Researcher: Which surface does this minibinder cover? Its target is the Toprim domain of Synechococcus recombination protein RecR: STWCVVADVKDLIAMERTREFKGLYHVLGGLISPMNGIGAEQLRIRELVARVAREKPQELIFALSPSVEGEVTMHVVKDYLKPVAPGLRMTRLAFG

The starting design has 82 residues: MKLKITSEEITPHGILTISAKDPKGNKAIIVSAEKGEAMLVVVLAKKNGRLKVIAIVKIPRKEIPKALEKAAKIIEKYEKKQ

Modeller: It lays a beta sheet over the target helix running from about Val68 to Tyr80, and over nearby loops. All structures and binding changes here are computed by a model, not measured.

Researcher: What comes of the binder edits p.His13Glu, in a loop, and p.Lys58Val, in strand 5?

Modeller: Predicted affinity rises, making this the running best. Position 13 stays against target Pro66. Lys58 only grazes target Met35, whereas Val58 meets the nonpolar ring of target Pro34. Binder Leu40 also replaces Met39 against target Pro34 and Val68. Neither edit can be credited alone.

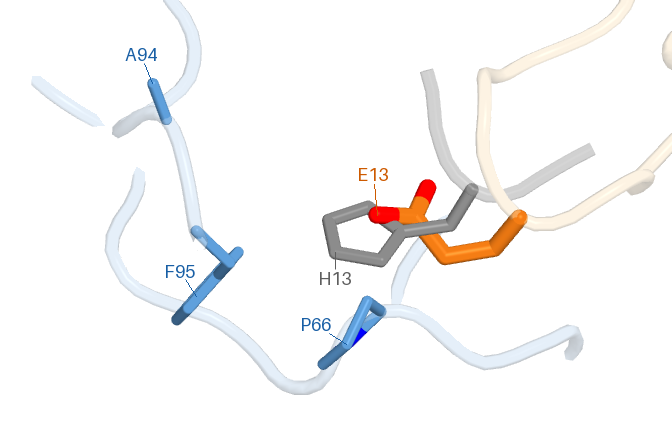
The edit p.His13Glu beside target Pro66, Ala94 and Phe95, with the old side chain gray, the new orange and the target blue. In every panel, a dashed line is a polar contact in that particular model; the text counts only contacts that most of the models share.

Researcher: And p.Val31Thr in strand 3, with p.Ala72Lys in the helix?

Modeller: Predicted binding hardly changes, so neither is kept. Val31 touches target Val68 and Val72; the similarly sized but polar threonine retains only Val68. Binder position 72 has no stable target contact either way.

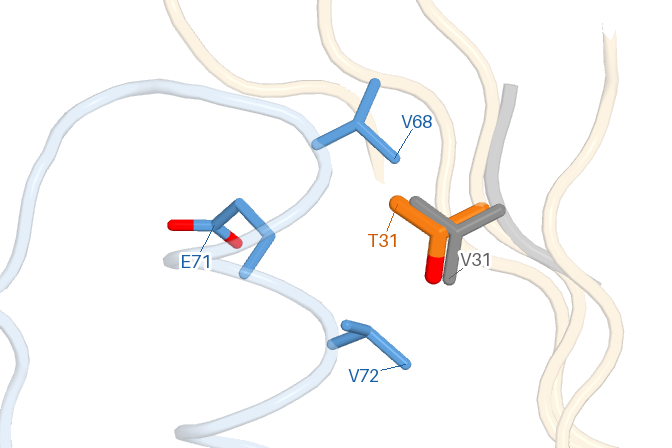
The edit p.Val31Thr beside target Val68, Glu71 and Val72.

Researcher: What about p.Arg61Lys, in a loop?

Modeller: It is expected to enhance affinity and is carried forward. Both side chains are positive and neither steadily touches RecR, so the contacts don't explain the gain.

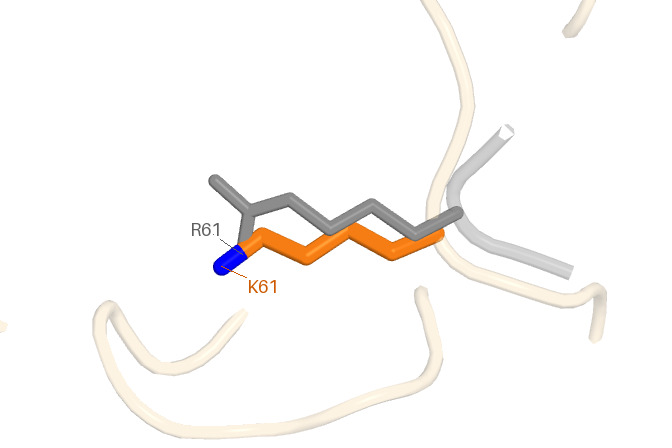
The edit p.Arg61Lys, with no target residue nearby.

Researcher: How does p.Thr17His, in strand 2, fare?

Modeller: Predicted affinity falls sharply. Thr17 rests against target His75, but the variant cannot be placed reliably. The bulkier ring may not fit there.

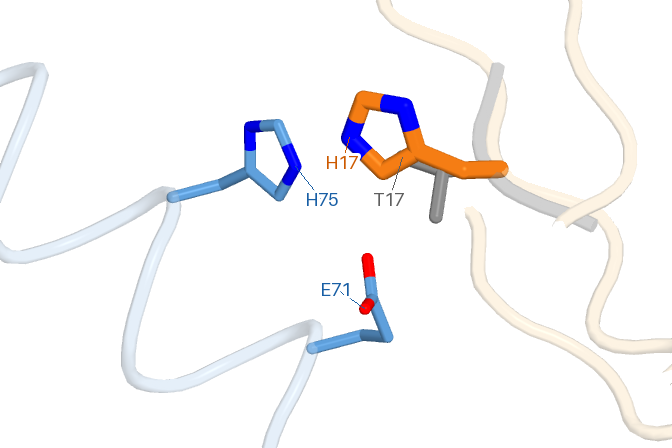
The edit p.Thr17His beside target Glu71 and His75.

Researcher: And p.Glu13His with p.Val58Glu?

Modeller: Expected affinity is about level, and the running best stands. His13 trades a salt bridge with target Arg92 for packing against target Phe95. Glu58 leaves target Pro34 and only brushes Met35. These changes may offset each other, or each matter little.

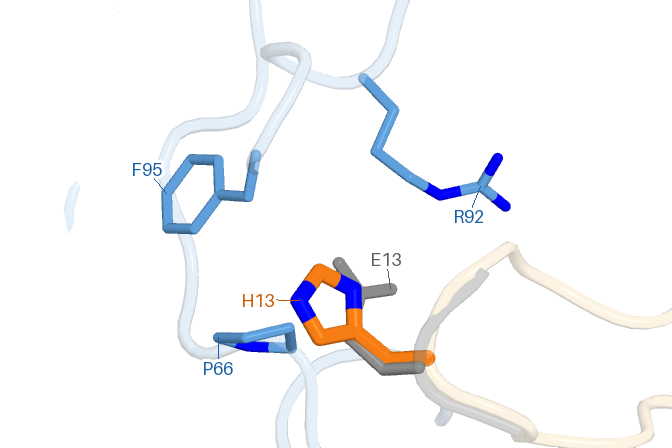
The edit p.Glu13His beside target Pro66, Arg92 and Phe95.

Researcher: What does p.Leu44Arg do in strand 4?

Modeller: It leaves predicted binding much the same and is not adopted. Leu44 only skims target Asp79 and Tyr80, and arginine forms no lasting contact, despite that nearby negative charge.

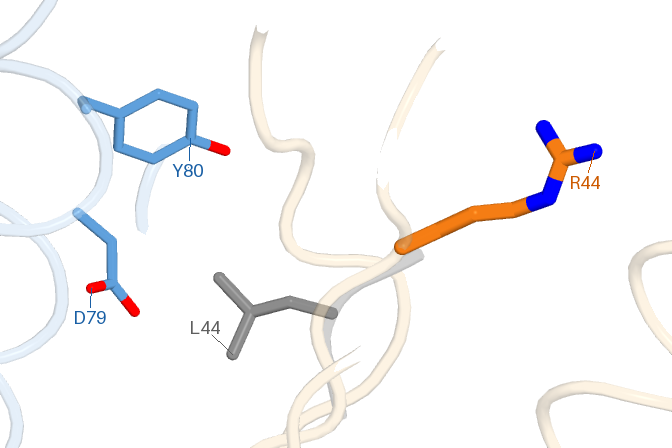
The edit p.Leu44Arg beside target Asp79 and Tyr80.

Researcher: And p.Lys27Arg with p.Val31Trp, both in strand 3?

Modeller: This variant is far less likely to bind, by the model. Lys27 forms a salt bridge with target Asp79, and Val31 sits against two target valines; after the edits, no dependable arrangement emerges. Arginine keeps the charge, so tryptophan's bulk is a plausible cause, though it isn't isolated.

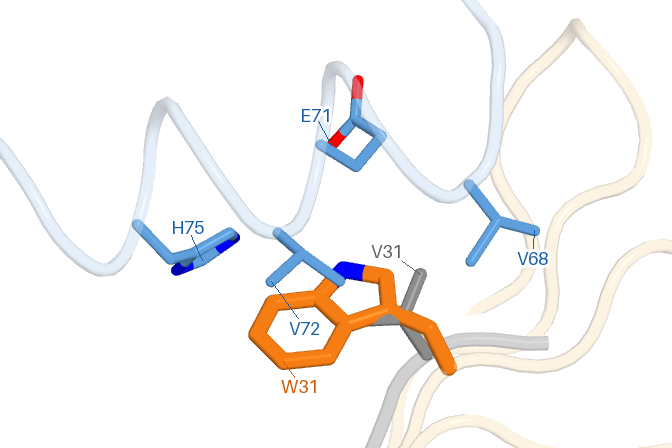
The edit p.Val31Trp beside target Val68, Glu71, Val72 and His75.

Researcher: What about p.Ile15Gln in strand 2, with p.Leu51Lys in strand 5?

Modeller: They are predicted to diminish binding greatly, leaving the binder's placement uncertain. Ile15 lies against target Ser67, Val68 and Glu71, while Leu51 grazes target Asp79 and Tyr80. Both edits make a nonpolar site polar, and either could be responsible.

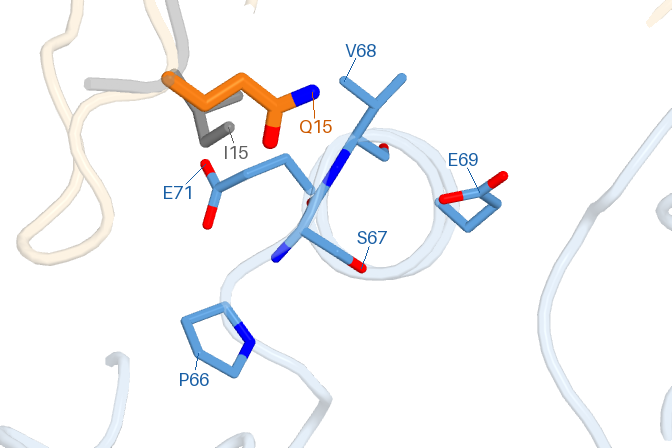
The edit p.Ile15Gln, laid onto the earlier pose, beside target Ser67, Val68 and Glu71.

Researcher: And p.Val42Trp, in strand 4?

Modeller: The variant is expected to be a much weaker binder. Val42 makes a hydrophobic contact with target Val72, and with tryptophan the model finds no convincing fit. There is probably too little room for its double ring.

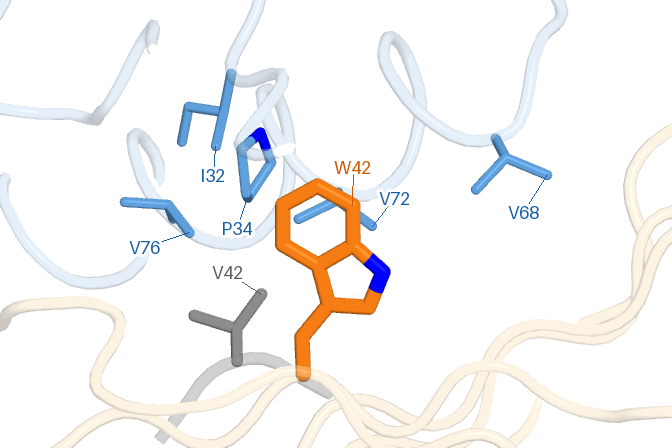
The edit p.Val42Trp beside target Pro34, Val72 and Val76.

Researcher: What follows from p.Lys4Ile, in strand 1?

Modeller: Predicted affinity falls steeply. Neither residue holds a target contact, yet the binder shifts, its Thr11 leaving target Glu71 and its Leu40 leaving target Pro34. The contacts don't reveal why it moves.

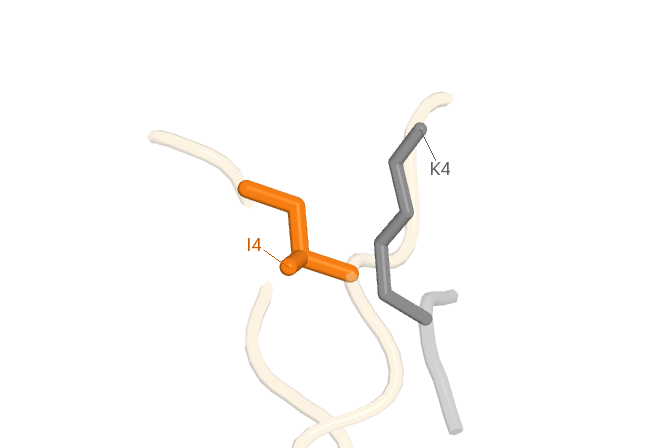
The edit p.Lys4Ile, with the old binder laid onto the new pose and no target residue nearby.

Researcher: And p.Ile10Lys, also in strand 1, with p.Glu13His?

Modeller: Together they are predicted to boost binding, and both join the running best. Position 10 has no steady partner before or after. His13 keeps target Pro66 but gives up the bridge to Arg92. Binder Glu9 gains a hydrogen bond to target His75, which may help, although it also nears the like-charged target Glu71.

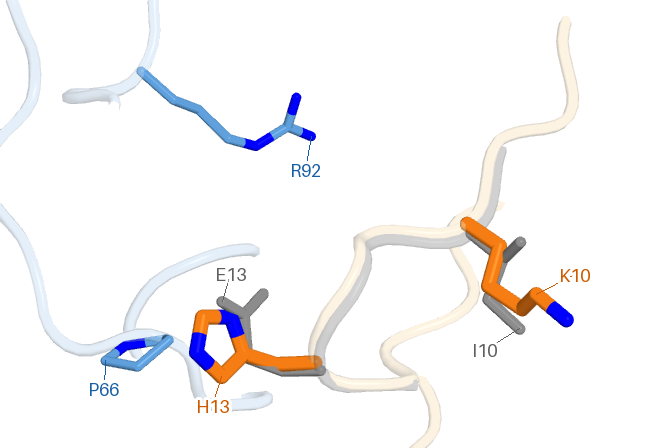
The edits p.Glu13His and p.Ile10Lys, with target Pro66 and Arg92.

Researcher: What about p.Pro65Asp, in the helix?

Modeller: This is expected to be a stronger binder and becomes the running best. Neither residue engages RecR, and binder Val58 even loses target Pro34. Replacing proline might steady the helix, but the contacts offer no explanation.

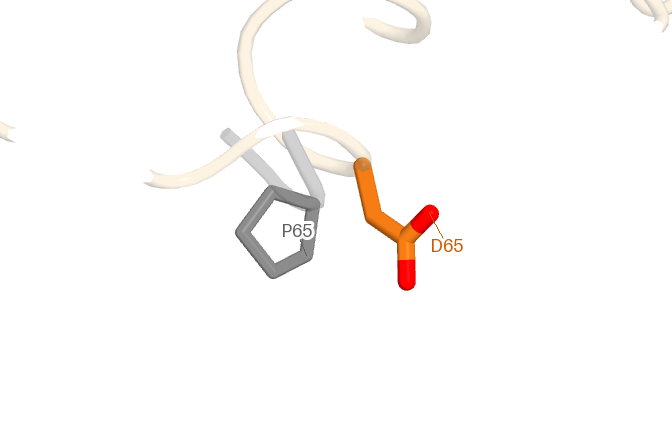
The edit p.Pro65Asp, with no target residue nearby.

Researcher: And p.Val53Ile, in strand 5?

Modeller: It is expected to reduce affinity greatly. Val53 nestles among target Ala40, Val76 and Tyr80, with a backbone hydrogen bond to Tyr80. Isoleucine keeps that bond but packs only against Val76, suggesting a site too snug for one more carbon.

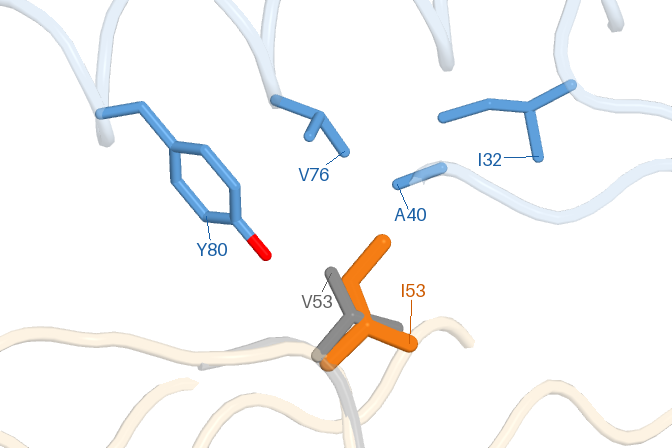
The edit p.Val53Ile beside target Ala40, Val76 and Tyr80.

Researcher: How about p.Glu9Trp in strand 1, with p.Arg50Trp in strand 5?

Modeller: Predicted affinity falls a long way. Trp50 keeps target Pro83 and adds Val84, but Trp9 loses glutamate's hydrogen bond to target His75 and salt bridge to Arg92. The extra packing may not repay those polar losses, though the edits aren't separated.

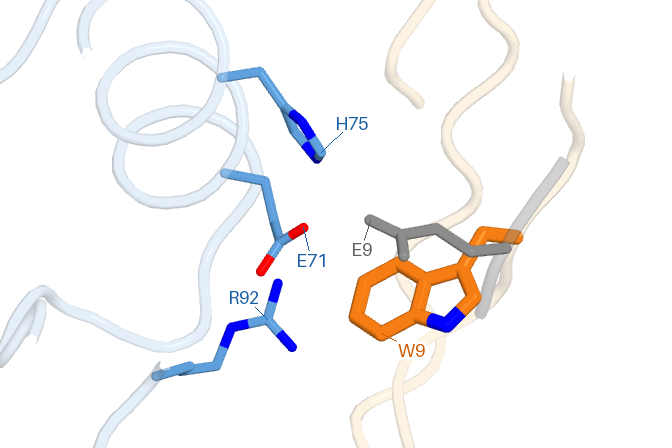
The edit p.Glu9Trp beside target Glu71, His75 and Arg92.

Researcher: And p.Leu44Val with p.Val53Tyr?

Modeller: By the model, binding is much less likely. Val44 has no stable target contact. Tyr53 hydrogen-bonds to target Asp79 but loses target Ala40 and the backbone bond to Tyr80, and the binder shifts. Crowding at 53 would fit the isoleucine result, though Val44 may contribute.

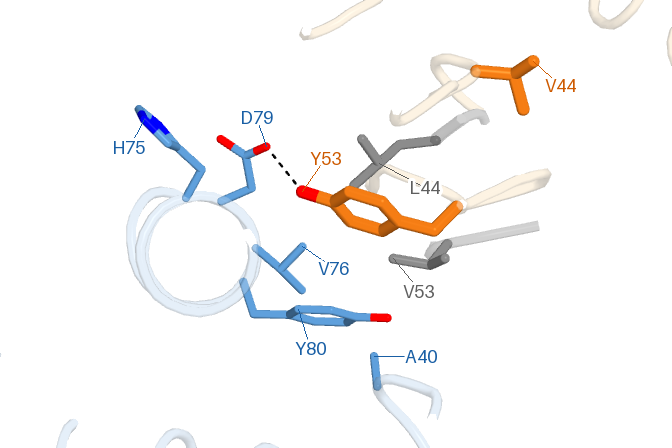
The edits p.Val53Tyr and p.Leu44Val, with target Ala40, Val76, Asp79 and Tyr80.

Researcher: What does p.Leu44Ser do?

Modeller: It is predicted to diminish binding. Leucine's light touch on target Asp79 and Tyr80 disappears, as does binder Glu9's bond to target His75. Since arginine is tolerated without touching RecR, a long side chain here may support the binder's own structure.

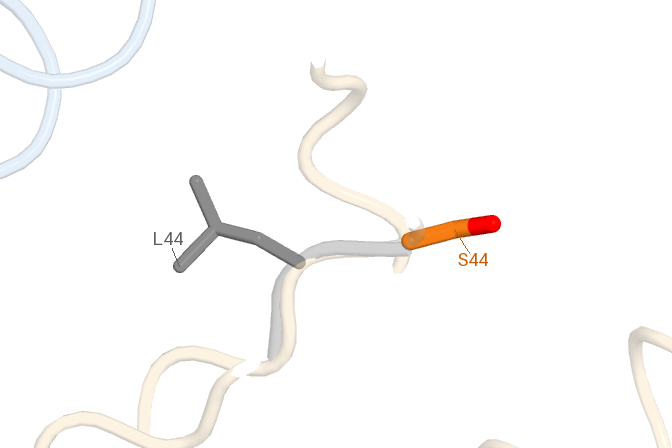
The edit p.Leu44Ser, with the old binder laid onto the new pose and no target residue nearby.

Researcher: And p.Lys52Tyr, in strand 5?

Modeller: Predicted affinity holds roughly steady, so lysine stays. It brushes target Glu41 and Tyr80, and tyrosine brushes only Tyr80, which suggests a peripheral position.

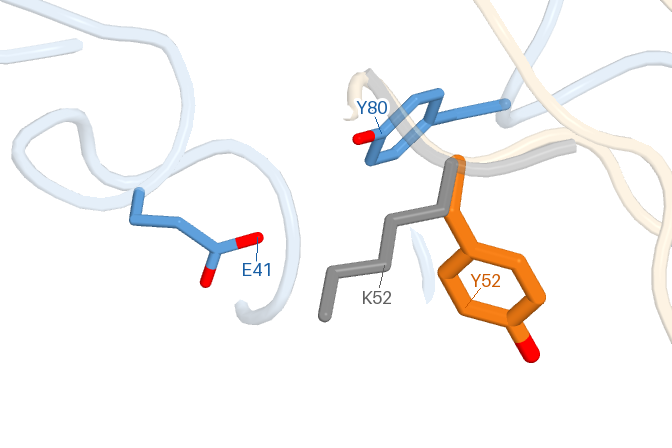
The edit p.Lys52Tyr beside target Glu41 and Tyr80.

Researcher: What about p.His13Glu with p.Val31Thr?

Modeller: Little change in affinity is expected, and the running best remains. Glu13 bridges to target Arg92 as binder Glu9 lets go of it, so one salt bridge apparently replaces another. Thr31 again keeps target Val68 and loses Val72.

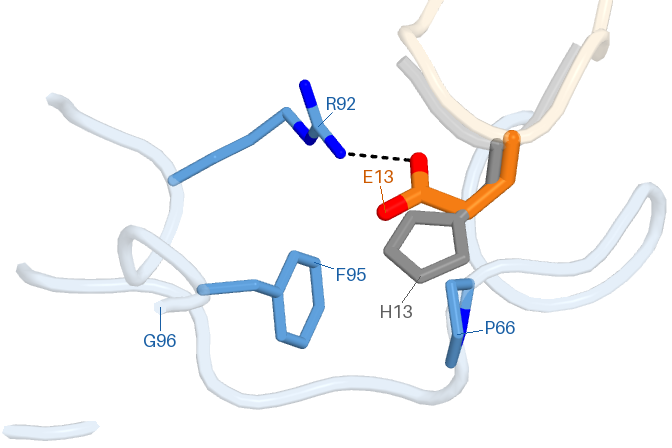
The edit p.His13Glu beside target Pro66, Arg92 and Phe95.

Researcher: And p.His13Tyr with p.Ser32Phe, the latter in strand 3?

Modeller: The pair is expected to reduce affinity sharply. Tyr13 adds packing against target Phe95 and a hydrogen bond to Glu71, while Phe32 loses serine's faint contact with target Val68. The binder shifts, parting its Glu9 from target His75 and its Thr11 from target Glu71. Either larger ring could drive that.

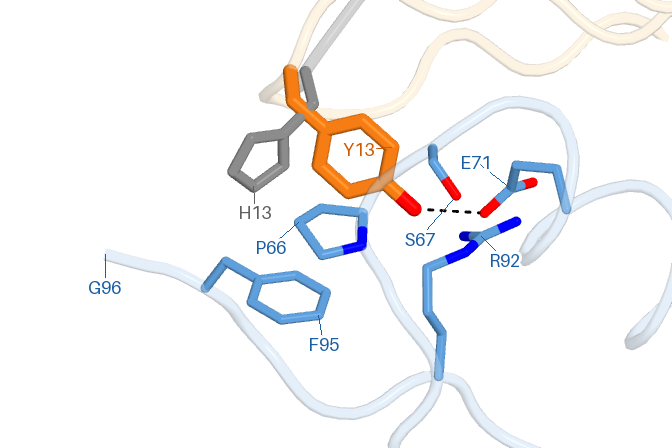
The edit p.His13Tyr beside target Pro66, Glu71 and Phe95.

Researcher: Which design is best overall?

Modeller: The one carrying p.Ile10Lys, p.Lys58Val, p.Arg61Lys and p.Pro65Asp, with His13 restored. Its predicted affinity is far above the starting design's, and its sequence is: MKLKITSEEKTPHGILTISAKDPKGNKAIIVSAEKGEAMLVVVLAKKNGRLKVIAIVVIPKKEIDKALEKAAKIIEKYEKKQ

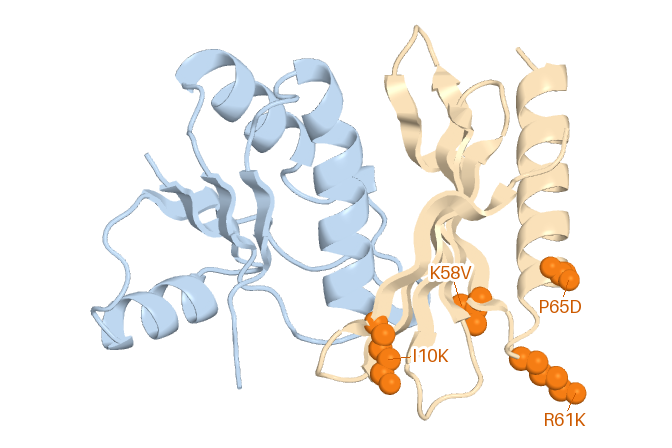
The final complex, with the target pale blue, the binder pale orange and side chains that differ from the start as orange spheres.

Researcher: So what does this target want from a binder?

Modeller: The predictions favor compact, mostly nonpolar side chains along its helix: binder Ile15, Val31, Leu40 and Val42 over target Val68 and Val72, and binder Thr17 and Ile29 against target His75. They favor valine at 53, fitted among target Ala40, Val76 and Tyr80. Around that core, binder Glu9 pairs with target His75 and Arg92, and binder Lys27 with target Asp79.

They disfavor extra bulk at binder positions 17, 42 and 53, serine at 44 and isoleucine at 4. Tryptophan at 9 or 31 and glutamine at 15 are suspect, though seen only in paired edits. Position 13 appears to accept histidine or glutamate, and 31 threonine. None of the four retained edits steadily touches RecR in the final complex, so the predictions favor preserving the close-fitting core while varying positions outside it with care.